Nanobody variants against a DUF4326 domain-containing protein

The target is a DUF4326 domain-containing protein from Streptosporangiaceae.

Target sequence, possibly a single domain: MPHRVKVEGDRFHGRVPEGAEYVGREFPGHRRSPFANPHSLSETGCRVCGGRVHRRSQVIELYLAHLREHPELVERARRELRGKELACWCDPDQECHADALPAVVAGAEP

Starting nanobody, numbered sequentially along the chain: QVQLQESGGGLVQAGGSLRLSCTTSGYISDNYDMSWFRQAPGEEREFVGAIDLKSGKLDYADSVKGRFTISRDNAKNTFYLQMNSLKTEDTAVYYCAALERDGYDGYYDGFYIYWGQGTQVTVSS

The two are predicted to dock like this:
Amino acid sequence: MPHRVKVEGDRFHGRVPEGAEYVGREFPGHRRSPFANPHSLSETGCRVCGGRVHRRSQVIELYLAHLREHPELVERARRELRGKELACWCDPDQECHADALPAVVAGAEP
Amino acid sequence: QVQLQESGGGLVQAGGSLRLSCTTSGYISDNYDMSWFRQAPGEEREFVGAIDLKSGKLDYADSVKGRFTISRDNAKNTFYLQMNSLKTEDTAVYYCAALERDGYDGYYDGFYIYWGQGTQVTVSS
């Protein structure tokens, strides 16, 4: 059962746990993942949505829509993320786009 | 889009001081960290220090603590790195960076990172 794990350390010295696959945006020393959510919670507005401000649940719904629009990304996720823990910055009790990926990797349609 | 421009680099003798400036294209909201990194030839880019614009908290690499200070001038949209007691090991290209956080209530999914072009600091013995 793939589990979400939190990147270790602070925002300047983040370390992806051994064996996990990072699925978030760029941070110092780490490139943006192809599986990163293009939609954001920014208070200045989501740049993909023309500056709209989203709640967390909305940005996750938008990620699911993004996966539906990109079957090549879904196929990539099924190939690359199978059997992997998924690393992101979110605390374990927060909703995260990474929580949508295990079911899709197992064959669910987004 | 945040655009950043560093200035103030140059040649200085060991023990000397320099102040680097990082001018931003406009007001930078408090969902950013403003930070300095440096890169010597053949080395990886390394963290120097940062200011969290929401909290005002300052962080520095151990190698520069007590010698380097970050400050800001909001009227000029400028951040500074004051470098004192310089050592030859401080020789590098210095970059300022704006790290845009995603969300204010603890949701971090990484950053959009905006880098300046860099300014050379050379410390002679």

All structures and binding outcomes here are computational estimates, and none has been measured.

Step 1. Swapping Y to F at position 112, in the binder's CDR3 loop, leaves predicted affinity about the same. Tyrosine rests against target R25 and R47, and phenylalanine against target R25 and S40, so the hydroxyl appears to add little. The starting design remains the reference, the best design so far, on which each new swap is made.

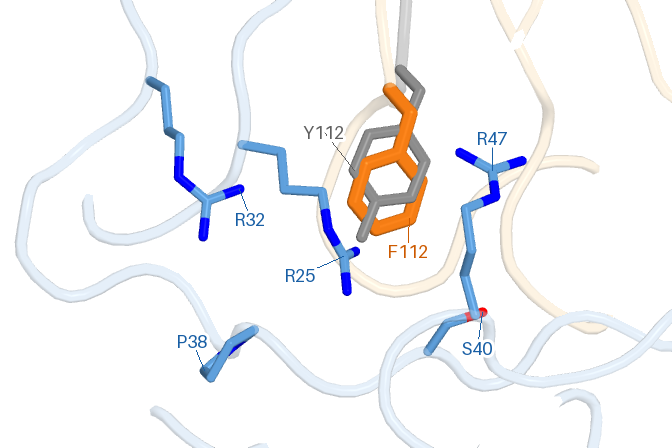
Y to F at position 112 near target R25, S40 and R47, with the old side chain gray, the new one orange and target residues blue. In every panel, a dashed line is a polar contact in that particular model; only those that persist from model to model count as bonds in the text.

Step 2. D to M at position 109, in CDR3, ranks level with the reference and is not kept. Methionine preserves the backbone hydrogen bond to target R25 and the contact with H97, adding a backbone bond to target Y22 and packing against R25, A36 and N37. More contacts do not necessarily improve a design.

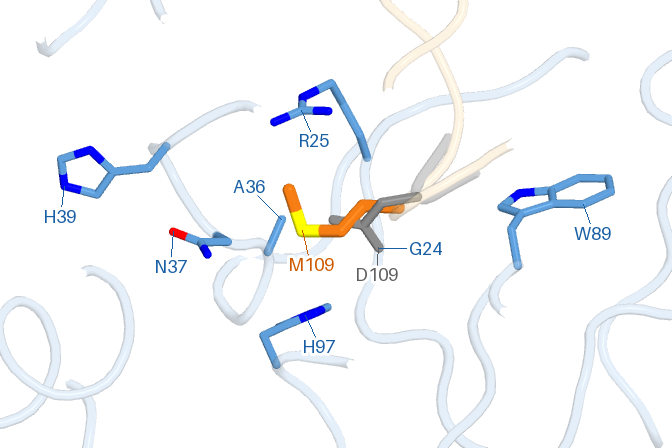
D to M at position 109, with target R25, A36, N37 and H97.

Step 3. K to R at position 54, in CDR2, makes no appreciable difference to predicted binding. Lysine has no stable target contact in this model, and the equally positive arginine only grazes target E43. Lysine stays.

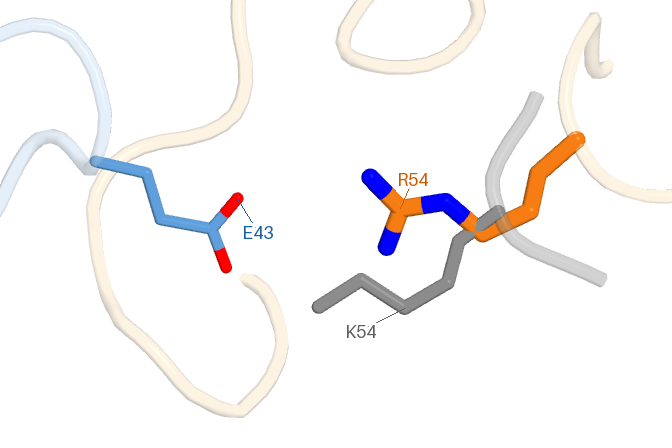
K to R at position 54, with target E43.

Step 4. Y to L at position 107, in CDR3, is predicted to strengthen binding. Tyrosine only skims target L41, R56, C90 and Q94, whereas leucine settles against target W89, whose indole ring may suit a compact nonpolar partner. Nearby, binder Y104 gains packing with target L41 and V53. This variant becomes the reference.

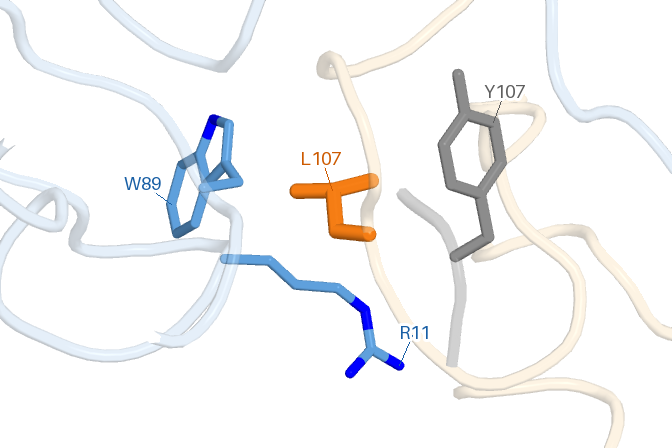
Y to L at position 107 beside target R11 and W89, with the old binder overlaid on the new pose.

Step 5. D to G at position 52, in CDR2, together with Y to E at position 104, in CDR3, ranks worse. Glycine gives up a salt bridge to target R11, and glutamate makes only glancing contact where tyrosine lay against target L41, E43 and V53. Either loss could be responsible, and neither swap is kept.

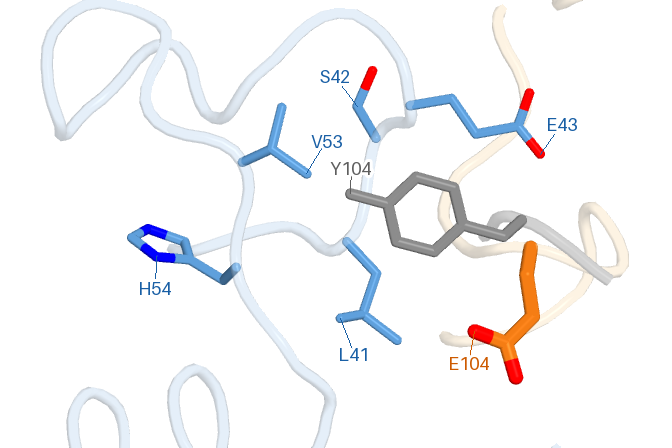
Y to E at position 104, with target L41, E43 and V53.

Step 6. With Y to I at position 108 and Y to W at position 112, both in CDR3, predicted affinity decreases. Isoleucine still reaches target L41 and C90 but loses the hydrogen bonds to target N37 and H97 and the packing with V59 and C96. Tryptophan stays against target R25 and R47, trading S40 for P38. The effects cannot be separated, and the reference stands.

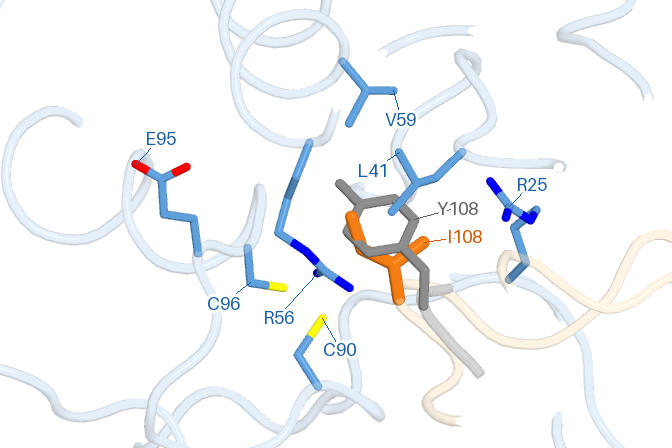
Y to I at position 108, with target L41, V59, C90 and C96.

Step 7. Pairing Y to M at position 108 with Y to D at position 114, also in CDR3, is computed to be unfavorable. Methionine retains packing with target L41, V59 and C90, but not the hydrogen bonds to N37 and H97. Aspartate, despite its complementary charge, scarcely reaches target R47, to which tyrosine was hydrogen-bonded. Lost polar contacts at either site may explain the result, and both swaps are dropped.

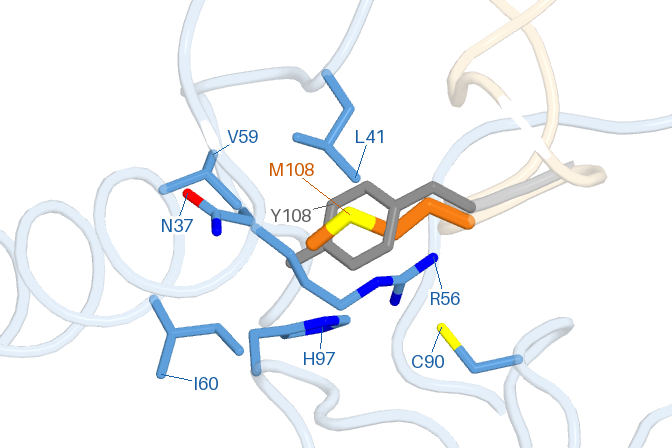
Y to M at position 108, with target N37, L41, V59 and H97.

Step 8. Y to D at position 112 gives a large predicted gain. A ring lying against target R25, S40 and R47 gives way to a carboxylate that forms salt bridges with target R25 and R32. Since phenylalanine made no difference here, this arginine-rich patch seems to prefer a negative charge to an aromatic surface. Binder K54 also gains a salt bridge to target E43, and the variant becomes the reference.

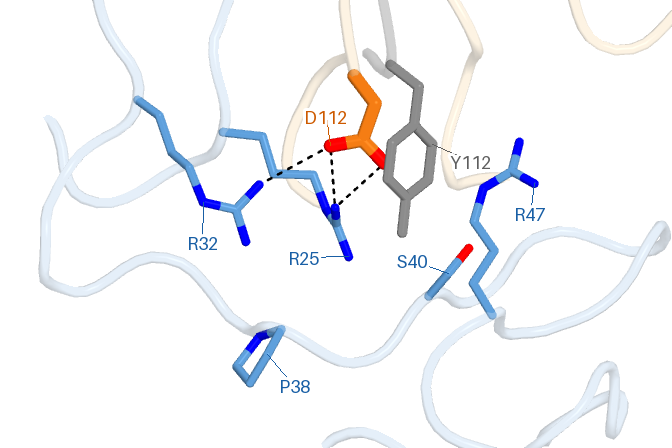
Y to D at position 112, with target R25, R32 and R47.

Step 9. With Y to V at position 32, in CDR1, and D to I at position 59, in CDR2, predicted affinity increases. Valine loses a hydrogen bond to target R47 and makes no lasting contact. Isoleucine keeps the packing with target F12 while removing a negative charge close to target D10. Relief of that repulsion is a plausible cause, but neither swap is tested alone. Both enter the reference.

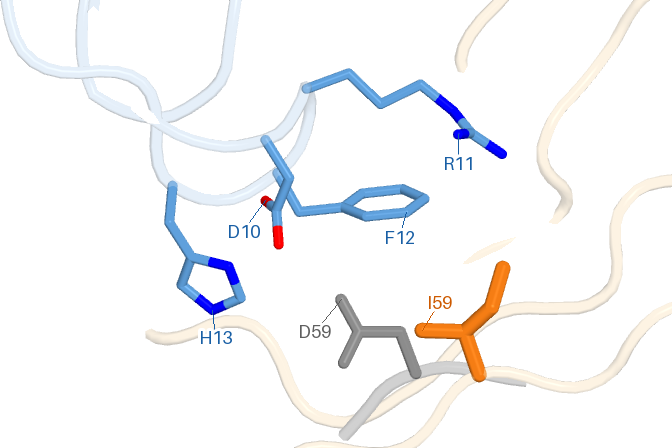
D to I at position 59, with target D10 and F12.

Step 10. Y to F at position 108 is predicted to weaken binding. Without the hydroxyl, the hydrogen bonds to target N37 and the H97 backbone disappear, and the ring contacts target R11 and W89 instead of L41, V59 and C90. This single swap suggests that the hydroxyl anchors the ring, consistent with steps 6 and 7. Tyrosine is retained.

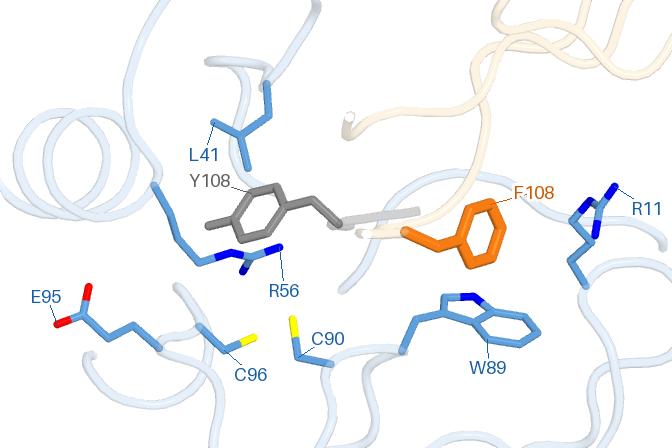
Y to F at position 108, with target R11, L41, W89 and C90.

Step 11. D to N at position 52 produces a large predicted loss and is discarded. In these models both residues only brush target R11, although binder Y104 loses its backbone hydrogen bond to target L41. Removing a negative charge near an arginine may matter, but the contacts do not explain the size of the effect.

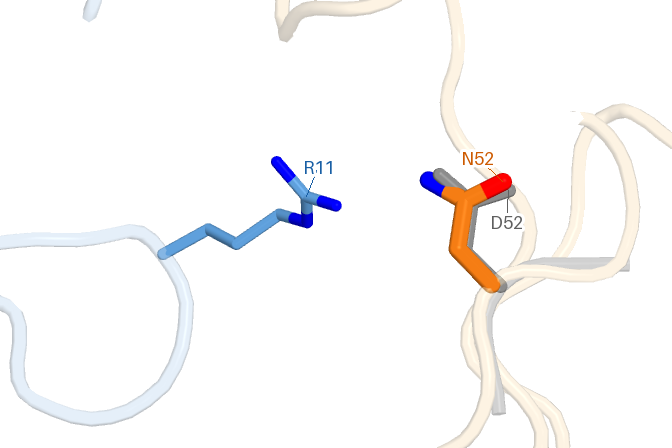
D to N at position 52, with target R11.

Step 12. G to Y at position 110, in CDR3, ranks far worse. Glycine lightly touches target Y22, R25, E26 and W89, while tyrosine forms a backbone bond with target E26 and lies against F27 and P28. However, the binder shifts on the target, and its D102 and Y104 lose their backbone-to-backbone bonds with target L41. The original arrangement probably lacks room for a ring, and glycine stays.

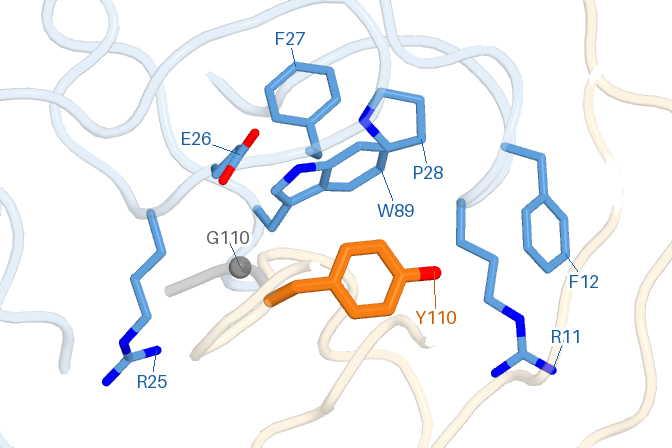
G to Y at position 110, with target E26, F27, P28 and W89.

Step 13. D to Q at position 109 is computed to be roughly neutral, so the reference is unchanged. Glutamine keeps the backbone bonds to target Y22 and R25, losing a hydrogen bond to target H97 and gaining one to the H39 backbone. As with methionine, the negative charge appears dispensable here.

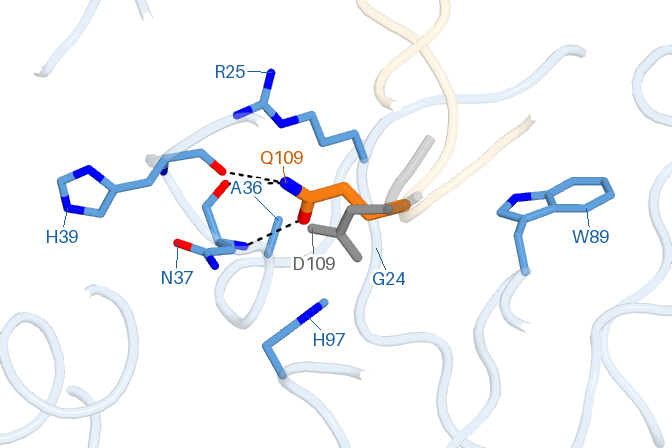
D to Q at position 109, with target R25, N37, H39 and H97.

Step 14. After swapping D to F at position 33, in CDR1, predicted affinity decreases sharply. Phenylalanine lies against target R11 and F12 but cannot reproduce aspartate's salt bridge to R11. Packing seems a poor substitute for that charge pair, and aspartate is kept.

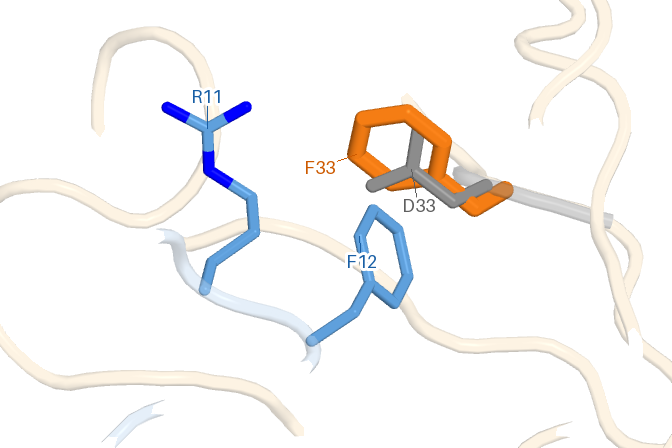
D to F at position 33, with target R11 and F12.

Step 15. D to Y at position 109 is computed to be strongly unfavorable and is not adopted. The backbone bonds to target Y22 and R25 persist, but the new tyrosine hydrogen-bonds to target N37 while binder Y108 loses its own bond to that residue. Because flexible methionine and glutamine are tolerated, a rigid ring disturbing its neighbors is a likelier cause than the lost charge.

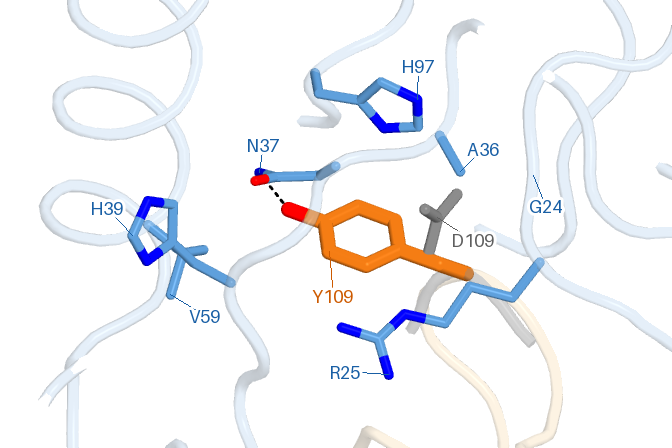
D to Y at position 109, with target R25, N37 and H97.

Step 16. L to D at position 107 is predicted to weaken binding greatly. Leucine sits against target R11 and W89, whereas aspartate holds no stable contact, even with the arginine. The site appears to reward nonpolar packing over charge, and leucine remains.

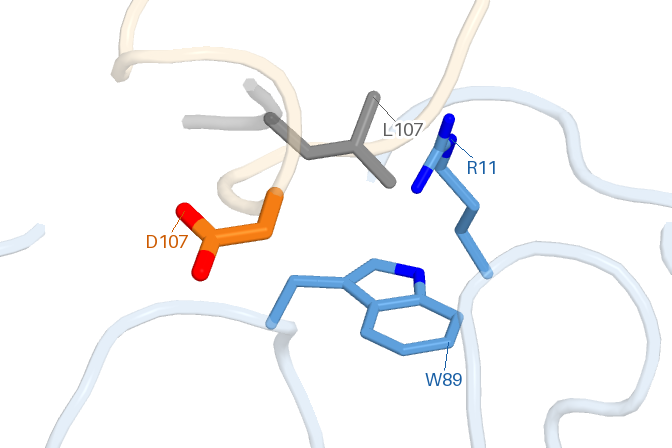
L to D at position 107, with target R11 and W89.

The best design overall is the reference from step 9, which ranks far better than the start and has a confidently predicted interface. It carries Y to V at position 32, D to I at position 59, Y to L at position 107 and Y to D at position 112.

Final sequence: QVQLQESGGGLVQAGGSLRLSCTTSGYISDNVDMSWFRQAPGEEREFVGAIDLKSGKLIYADSVKGRFTISRDNAKNTFYLQMNSLKTEDTAVYYCAALERDGYDGLYDGFDIYWGQGTQVTVSS

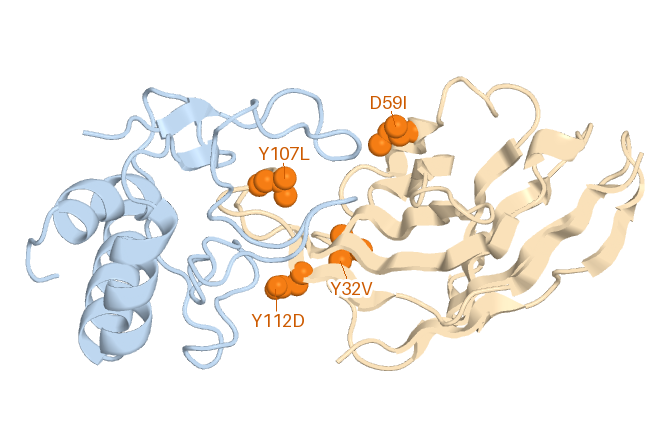
The final complex, with the target pale blue, the binder pale orange and side chains that differ from the start as orange spheres.

Against this target, the predictions favor acidic side chains placed to meet its arginines. In the final model, binder D33 pairs with target R11, binder D102 with target R25, and binder E100 with target R47, though positions 100 and 102 are never varied. Binder D112 bridges target R25 and R47 in that model, with R32 in place of R47 at step 8. Aspartate is also preferred at binder position 52, despite little direct contact.

Nonpolar packing complements these charges. The models favor leucine at binder position 107 against target W89, and tyrosine at 108, which combines packing with hydrogen bonds to target N37 and H97. Binder F47, I59 and L99 cover target F12, while binder F111 and I113 meet target F27. Binder position 109 bonds through its backbone and accepts aspartate, methionine or glutamine.

The predictions argue against bulky rings at binder positions 33, 109 and 110, an acid at 107, and loss of the hydroxyl at 108. They also support keeping binder Y104 and Y114, although that evidence comes only from paired swaps.